The target is a bacterial CsbD-like domain-containing protein, and its sequence here may be one domain of a longer protein: MNWDQAEGKWDQLKGEAQKQWGKLTGDDVEQAKGNREQLAGKLQERYGHSKEEAQREVDDWIARH
The starting antibody, heavy-chain variable domain then light-chain variable domain, is: VH: QVQLVQSGAEVKKPGSSVKVSCKASGGSLSDGNVSWVRQAPGQGLEWMGWIIPSEDRTNYAQKFQGRVIITADESSNTAYMELNSLKSEDTAVYYCAKRQWLKPKNGKGSYVLVIAIWGQGTMVTVSS VL: DIVLTQTPLSLPVSLGDQASISCRSSQSVPPGAPNGDLHWYLQKPGQSPKLLIYKASNRASGVPDRFSGSGSGTDFTLKISRVEAEDLGVYFCSQSFPGEGITFGAGTKLELK

The predicted pose of the binder on its target:
């Protein structure tokens, strides 16, 4: 799946994101709205990731869906 | 293949400061965060803080806020931890640590970041 | 503040025994995602900690299959099916919580009777 598809399907995907990233709050997941940069930004905040680490992780995850 | 090598043991007097170095080899220090963790003799592990060198962004444990300064020099691939106003209770082994990307064997290809790379430790003894 | 409570703090064993170590978190890692980033480390005397198990149940590279981890929510367990001499040392659980802090349990010393 690409990120444009993720934005259109976020209501279906956000439960999987919640399972994947247990440190994200429900509000974090809702605010991400299937947007790559928004979701990566939440990982930077909650996991102490660098921008590059967060982007790699979210890209790896979406590629598997 | 990332290895972390720390500076040598130090003996300090109360009220002084110590600065411990942590040099990375086999990979860039800038690829993520670097944590500092200490262990008093016979005690458990205590996280002090981390730095993201590429962003010069730090986070300190509340206990050490105001006494700890974590820095990095990307050109020398080295992180530093400075602890000020030393007390005898600061006697400990100080570790730097980095996360490694790990892939669960039974996972569906998702990588995770987990602290798995530790420096050898630096003993800091604070005594009168 | 998240507290990790390990039990027991000392676990005397004979070689070949099964060993079981508990780690309980004071909070579940956030609502809707009960699995924590719960990891296990072994520290031998004079050595740095070594990762054994990550994300509750995944063995790190080179870790023998006699080690297993389980649990979710607040309750996690590390088991050793047959203790060998090289398994002696102190076991720590570790969890990070929202806001990027890292918490360690106090440790469980696995030692000979």

Everything below, both the structures and the verdicts on binding, is computed from models of the antibody and target together, and nothing has been measured; residues are numbered sequentially along each chain.

We begin with the heavy-chain mutation W50H. Relative to the starting antibody, W50H is predicted to leave complex formation with the target about unaffected, so Trp50 stays. This residue sits in the second CDR loop of the heavy chain, where its large aromatic side chain lies against the target's Gly48. Histidine is smaller and more polar, and in the model His50 hardly reaches that glycine. Heavy-chain Ile52, in the same loop, now packs against Gly48 instead, which may be why the loss costs so little.

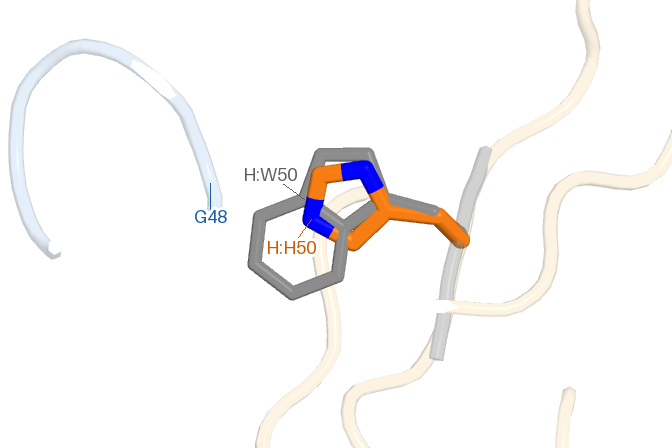
Heavy-chain W50H beside the target's Gly48, with the old side chain in gray, the new one in orange and the target residue in blue. Here and below, any dashes link polar atoms that lie close in one sampled model; the discussion ignores those that don't recur across predictions.

The second design carries the light-chain mutation G32E. For this variant, the predicted binding affinity improves, and G32E is carried forward. Position 32 lies in the first CDR loop of the light chain. Glycine has no side chain to offer, and it makes no lasting contact with the target. Glu32 packs against the target's Gly22 and Tyr47 and also hydrogen-bonds to Tyr47. A plausible reading is that a polar, hydrogen-bonding side chain suits the tyrosine here. The gain comes even though heavy-chain Trp101 no longer packs on the target's Glu57.

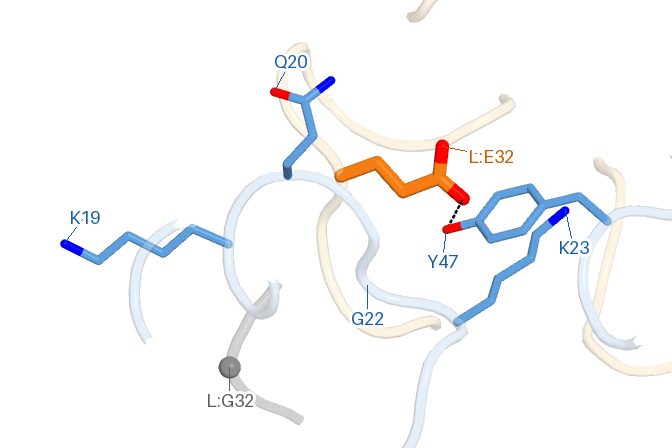
Light-chain G32E, with the old antibody laid onto the new model, near the target's Lys19, Gln20, Gly22, Lys23 and Tyr47.

Let's talk about heavy-chain G32S, in the first CDR loop of the heavy chain. It is predicted to help binding to the target, and it joins G32E in the best design so far. The new side chain itself does little: Gly32 only grazed the target's Ser50 and Glu53, and Ser32 only grazes Glu53. The change shows next door, where heavy-chain Asp31 now makes a hydrogen bond from its backbone to the target's Ser50 and packs on Glu52. Perhaps replacing a flexible glycine helps the loop settle, but that is an inference.

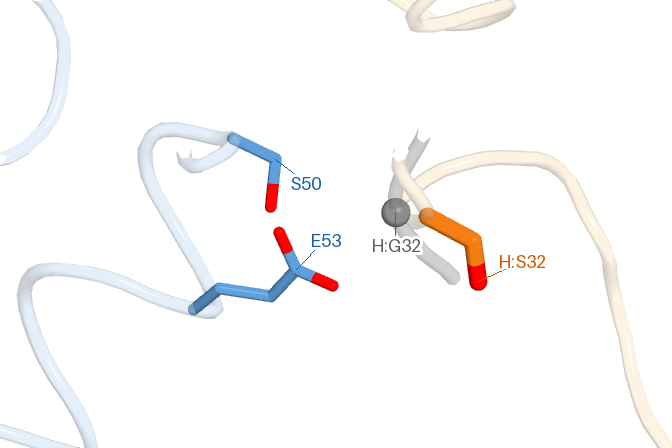
Heavy-chain G32S near the target's Ser50 and Glu53.

Next comes heavy-chain S110K, in the long third CDR loop of the heavy chain. It appears inconsequential for binding, as far as the predictions go, and Ser110 is kept. Ser110 hydrogen-bonds to the target's Arg64. Lys110 packs against that same arginine without the hydrogen bond. Lysine brings more bulk, but also a positive charge facing another positive charge, so any benefit of the extra contact may be cancelled.

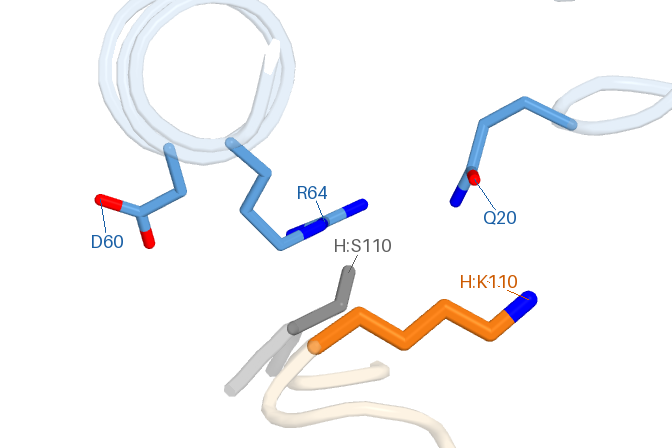
Heavy-chain S110K near the target's Gln20, Asp60 and Arg64.

Now take light-chain N35D, in the first CDR loop of the light chain. The predicted outcome of N35D for engagement of the target is no real change, and the best design so far keeps Asn35. The mutation adds a negative charge while barely altering the size of the side chain. Neither Asn35 nor Asp35 makes a lasting contact with the target, so the new charge probably has no close partner to work on.

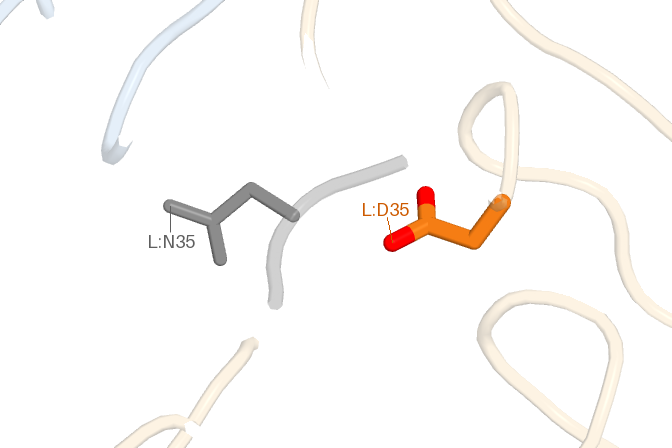
Light-chain N35D, with the old antibody laid onto the new model and no target residue close enough to be drawn.

Heavy-chain G107R puts a long, positively charged side chain into the third CDR loop of the heavy chain. Relative to the best design so far, G107R is predicted to leave complex formation about where it was, and Gly107 stays. Neither residue has a steady contact with the target. This target has many acidic residues, but a charge helps only if it can reach one, and in the model Arg107 does not.

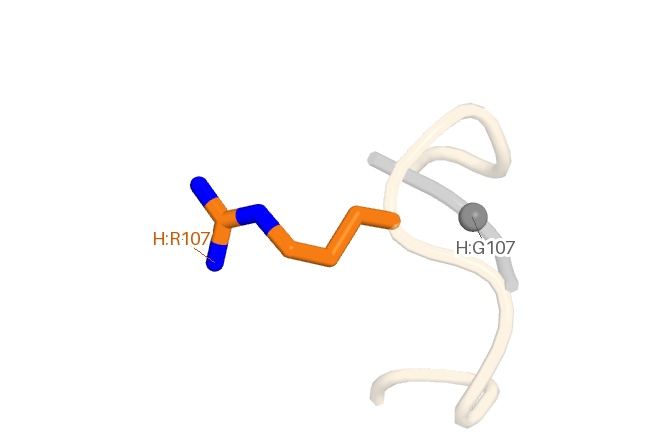
Heavy-chain G107R, with no target residue close enough to be drawn.

The following design has the light-chain mutation P98Q, in the third CDR loop of the light chain. For this variant, the predicted binding affinity holds steady, and Pro98 remains. In the best design so far, Pro98 packs against the target's Arg46. Gln98 makes only slight contact with Arg46 and with Lys23. Glutamine could in principle hydrogen-bond, but the model shows no such bond, and the proline's packing seems to have been worth little by itself.

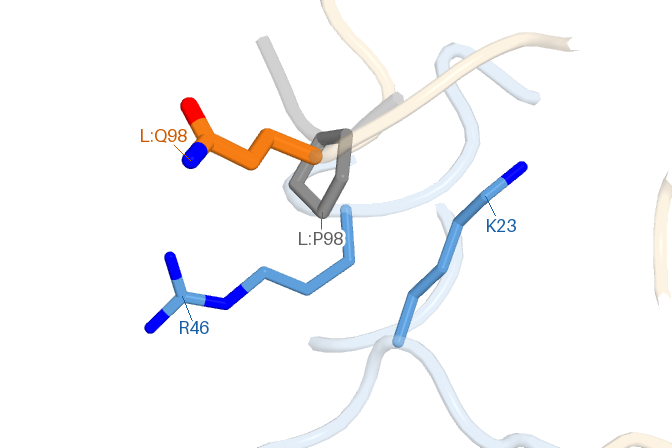
Light-chain P98Q near the target's Lys23 and Arg46.

Let's talk about heavy-chain W101F, which trades one aromatic side chain for a smaller one in the third CDR loop. It is predicted to hurt binding to the target, so Trp101 stays. The contacts alone do not explain this. Phe101 still packs on the target's Glu53, Arg56 and Glu57, just as Trp101 does. There are even additions elsewhere: heavy-chain Asn33 hydrogen-bonds to the backbone of, or rather through its own backbone to, the target's Glu53, and heavy-chain Tyr111 packs on Asp60. Tryptophan's larger surface may simply fill this spot better.

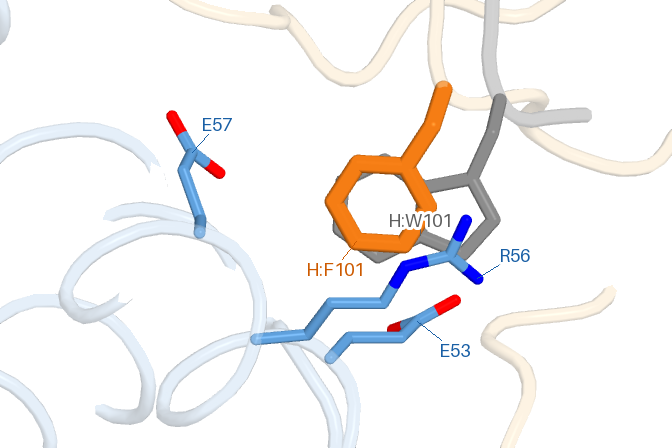
Heavy-chain W101F near the target's Glu53, Arg56 and Glu57.

Heavy-chain E55V replaces a charged residue in the second CDR loop with a small hydrophobic one. It appears strongly detrimental to binding in the predictions, and Glu55 is retained. Glu55 packs on the target's Ser50, and its side chain hydrogen-bonds to the backbone of Lys51. Valine cannot make that hydrogen bond, which likely matters here. The modeling finds no trustworthy placement for this variant on the target, so its new contacts cannot be read.

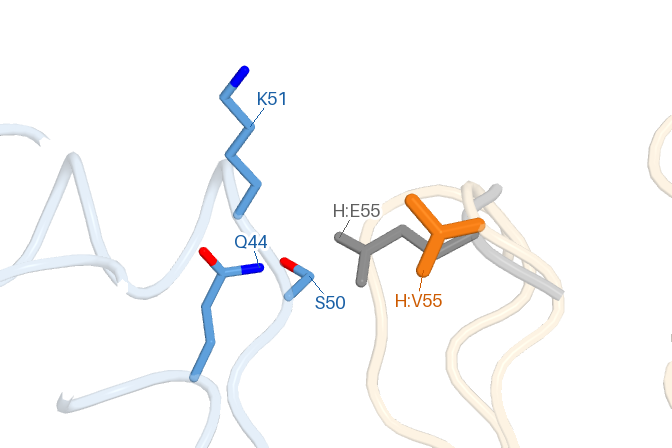
Heavy-chain E55V, laid onto the earlier design's model, near the target's Gln44, Ser50 and Lys51.

With heavy-chain R99K we return to the third CDR loop and swap one positive charge for another. The predicted outcome of R99K for engagement of the target is a heavy loss, and Arg99 stays. Arg99 does several jobs at once: its side chain hydrogen-bonds to the backbone of the target's Tyr47 and Gly48 and to His49, and it forms a salt bridge with Glu53. Lys99 keeps only the bond to the backbone of Tyr47. The positive charge alone is evidently not enough in the model; arginine's broader hydrogen-bonding group probably serves this cluster better.

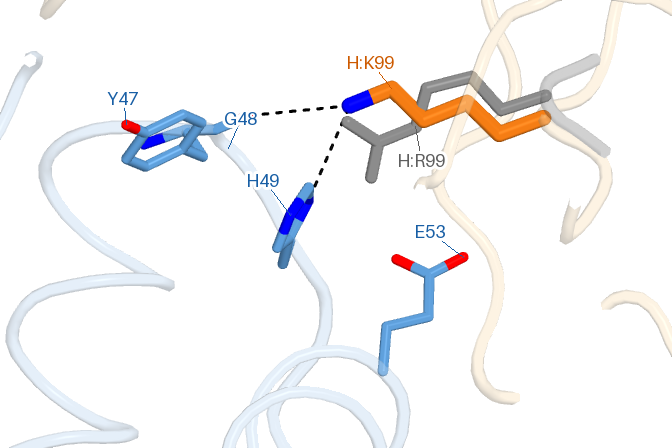
Heavy-chain R99K near the target's Tyr47, Gly48, His49 and Glu53.

Heavy-chain G109D adds an acidic side chain near the tip of the same loop. Relative to the best design so far, G109D is predicted to leave complex formation with the target much as it was, and Gly109 is kept. Gly109 lightly touches the target's Asp60 and Arg64, while Asp109 lightly touches Arg64 only. Aspartate and arginine carry opposite charges, but no salt bridge appears in the model, which may be why nothing is gained.

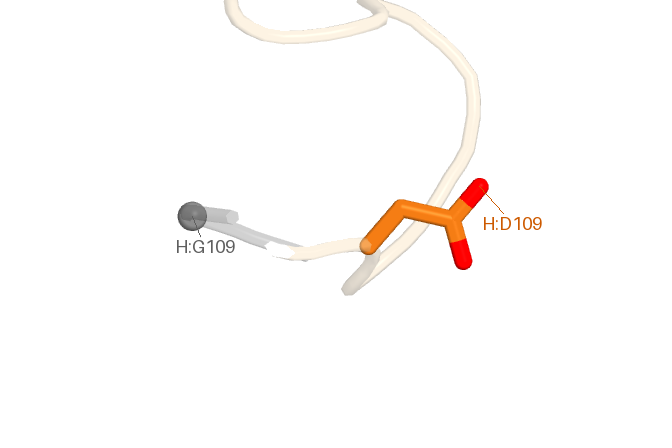
Heavy-chain G109D, with the old antibody laid onto the new model and no target residue close enough to be drawn.

Consider heavy-chain N33H, in the first CDR loop. For this variant, the predicted binding affinity declines sharply, and Asn33 stays. The direct contact survives: like Asn33, His33 hydrogen-bonds to the backbone of the target's Gly48. The damage shows around it. Heavy-chain Trp50 no longer packs on Gly48, and heavy-chain Arg99 loses its hydrogen bonds to the backbone of Tyr47 and Gly48. A new bond from heavy-chain Ser32 to Glu53 does not make up for this. The bulkier ring may be disturbing its neighbors.

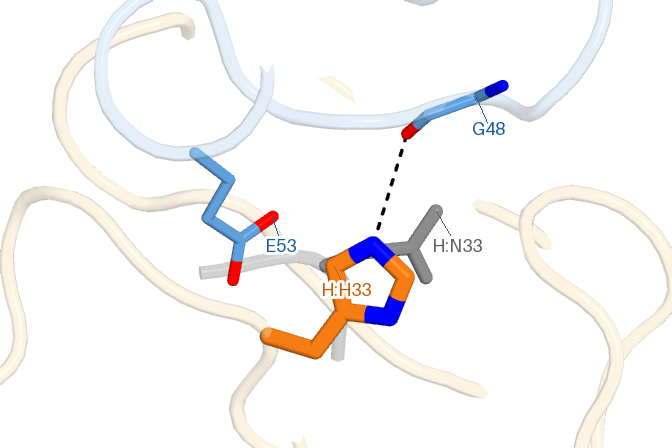
Heavy-chain N33H near the target's Gly48 and Glu53.

Let's talk about light-chain D37R, a full reversal of charge in the first CDR loop of the light chain. It is predicted to hurt binding to the target badly, so Asp37 remains. Asp37 packs on the target's Lys23 and forms a salt bridge with it. Arg37 would set a positive charge near that lysine, where repulsion would be expected in place of attraction. No reliable placement on the target emerges for this variant.

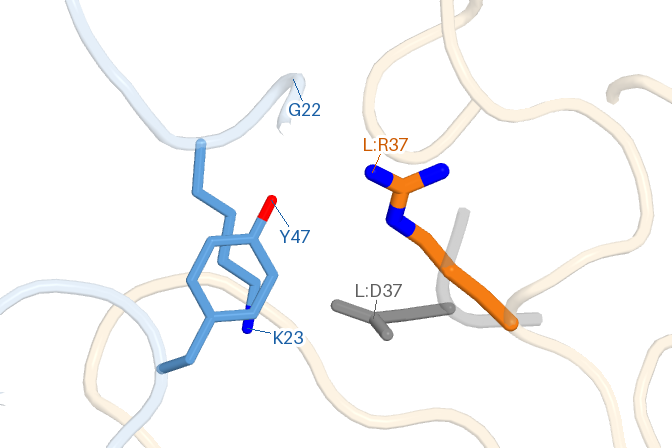
Light-chain D37R near the target's Gly22, Lys23 and Tyr47.

Heavy-chain R99Y revisits the arginine that lysine could not replace, this time with an aromatic residue. It appears severely detrimental to binding by prediction, and Arg99 is kept again. Tyrosine can hydrogen-bond, but it has no positive charge to pair with the target's Glu53, and it is unlikely to cover all the partners Arg99 holds at Tyr47, Gly48 and His49. The model gives no dependable pose. Taken with R99K, this suggests that neither charge alone nor a polar aromatic ring is a substitute.

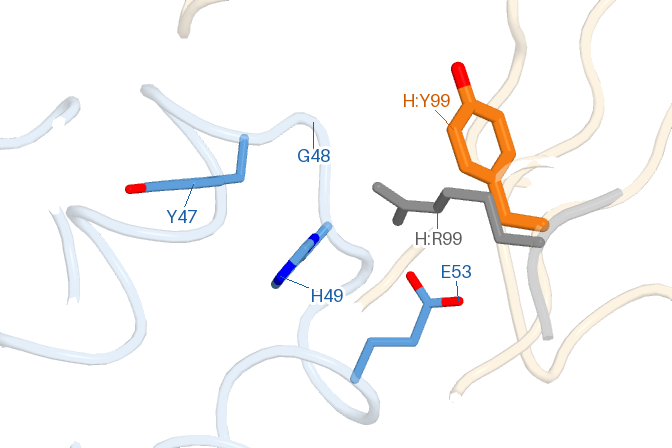
Heavy-chain R99Y, laid onto the earlier design's model, near the target's Tyr47, Gly48, His49 and Glu53.

Heavy-chain N33L goes back to the first CDR loop. The predicted outcome of N33L for engagement of the target is a large loss, and Asn33 stays. Leucine is close to asparagine in size, but its side chain cannot form the hydrogen bond to the backbone of the target's Gly48, and no trustworthy pose is found. Histidine kept that bond and still failed, so the position seems to want both the polar group and the compact shape of asparagine.

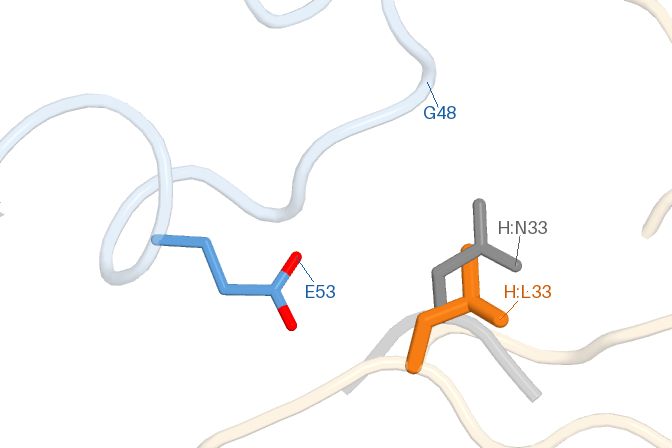
Heavy-chain N33L near the target's Gly48 and Glu53.

Light-chain P30F places a large aromatic residue in the first CDR loop of the light chain. Relative to the best design so far, P30F is predicted to favor complex formation with the target, and it is carried forward. Its own contacts do not explain this: Pro30 packed on the target's Gly22, while Phe30 has no steady contact at all. The gains lie elsewhere. Light-chain Gly99 forms a backbone-to-backbone hydrogen bond with Arg46, light-chain Glu100 forms a salt bridge with Lys23, and heavy-chain Ile52 packs on His49. The effect is probably indirect.

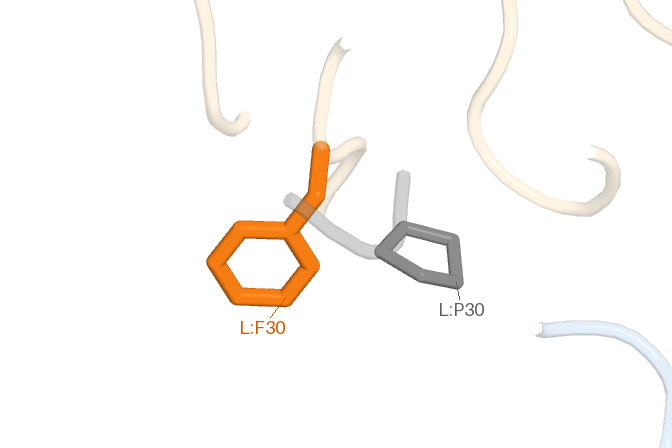
Light-chain P30F, with the old antibody laid onto the new model and no target residue close enough to be drawn.

The next design tests one of those new contacts with the light-chain mutation G99A, in the third CDR loop. For this variant, the predicted binding affinity drops steeply, and Gly99 stays. Ala99 loses the backbone hydrogen bond with the target's Arg46. Light-chain Glu100 loses its salt bridge with Lys23, heavy-chain Arg57 its bond to the backbone of Gln44, and heavy-chain Ile52 its packing on His49. Light-chain Ser96 and Pro98 gain contacts with Lys23 and Arg46 respectively, without rescuing the design. Even one added methyl group may be too much here.

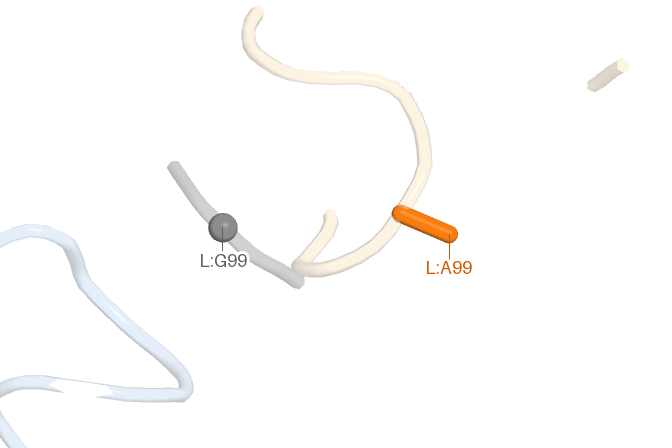
Light-chain G99A, with the old antibody laid onto the new model and no target residue close enough to be drawn.

Let's talk about light-chain A33T, in the first CDR loop of the light chain. It is not predicted to change binding to the target noticeably, and Ala33 is kept. Ala33 only brushes the target's Lys19 and Gly22, while Thr33 packs on Lys19. The slightly larger side chain does gain a contact, but one at the edge of a flexible lysine may add little.

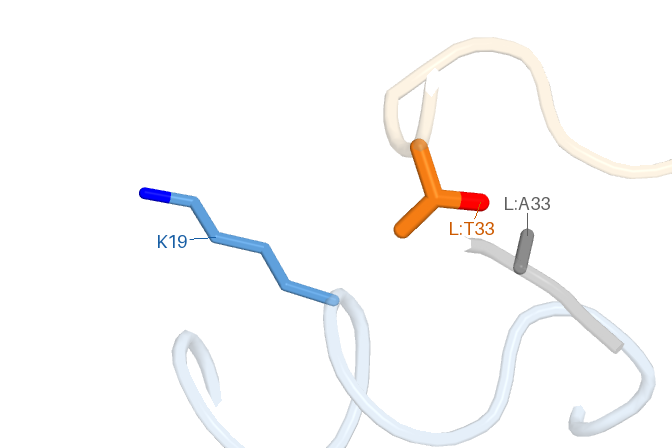
Light-chain A33T, with the old antibody laid onto the new model, near the target's Lys19.

The best design overall therefore carries three mutations, heavy-chain G32S and light-chain G32E and P30F, and it is predicted to bind far better than the starting antibody: VH: QVQLVQSGAEVKKPGSSVKVSCKASGGSLSDSNVSWVRQAPGQGLEWMGWIIPSEDRTNYAQKFQGRVIITADESSNTAYMELNSLKSEDTAVYYCAKRQWLKPKNGKGSYVLVIAIWGQGTMVTVSS VL: DIVLTQTPLSLPVSLGDQASISCRSSQSVFPEAPNGDLHWYLQKPGQSPKLLIYKASNRASGVPDRFSGSGSGTDFTLKISRVEAEDLGVYFCSQSFPGEGITFGAGTKLELK

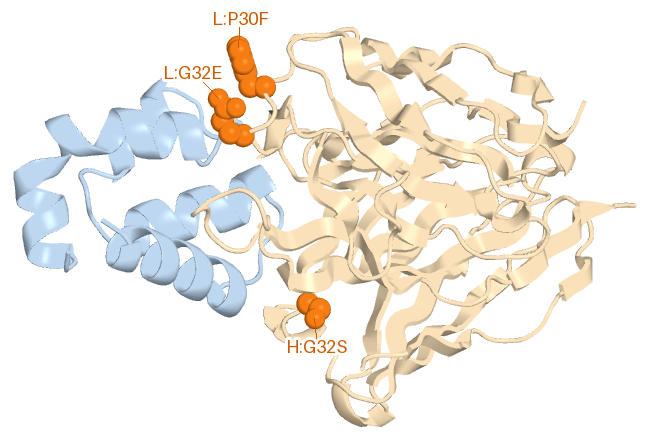
The whole final complex, with the target in pale blue, the antibody in pale orange and the side chains that differ from the start shown as orange spheres.

What does this target want from a binder? The predictions favor building around the stretch from Tyr47 to Glu53. Heavy-chain position 99 should be arginine, since both lysine and tyrosine fare far worse. Position 33 of the heavy chain favors a compact, polar asparagine, and position 55 a glutamate that can reach the backbone of Lys51; valine there is best avoided. At heavy-chain position 101, a large aromatic residue is favored, tryptophan over phenylalanine.

On the light-chain side, the target's Lys23 calls for negative charge. Reversing Asp37 to arginine is strongly disfavored, and Glu100 pairs with Lys23 in the final model. Gly99 should stay glycine. Glu32 and Phe30 are both favored, but with less certainty about why: neither has a listed contact in the final model, so their benefit may come through the shape of the loops. The same caution applies to heavy-chain Ser32.

Elsewhere there is more freedom. The single changes tried at heavy-chain positions 50, 107, 109 and 110, and at light-chain positions 33, 35 and 98, make little predicted difference. An added charge or a little more packing is not enough by itself; the predictions favor protecting the side chains that already hold several partners at once.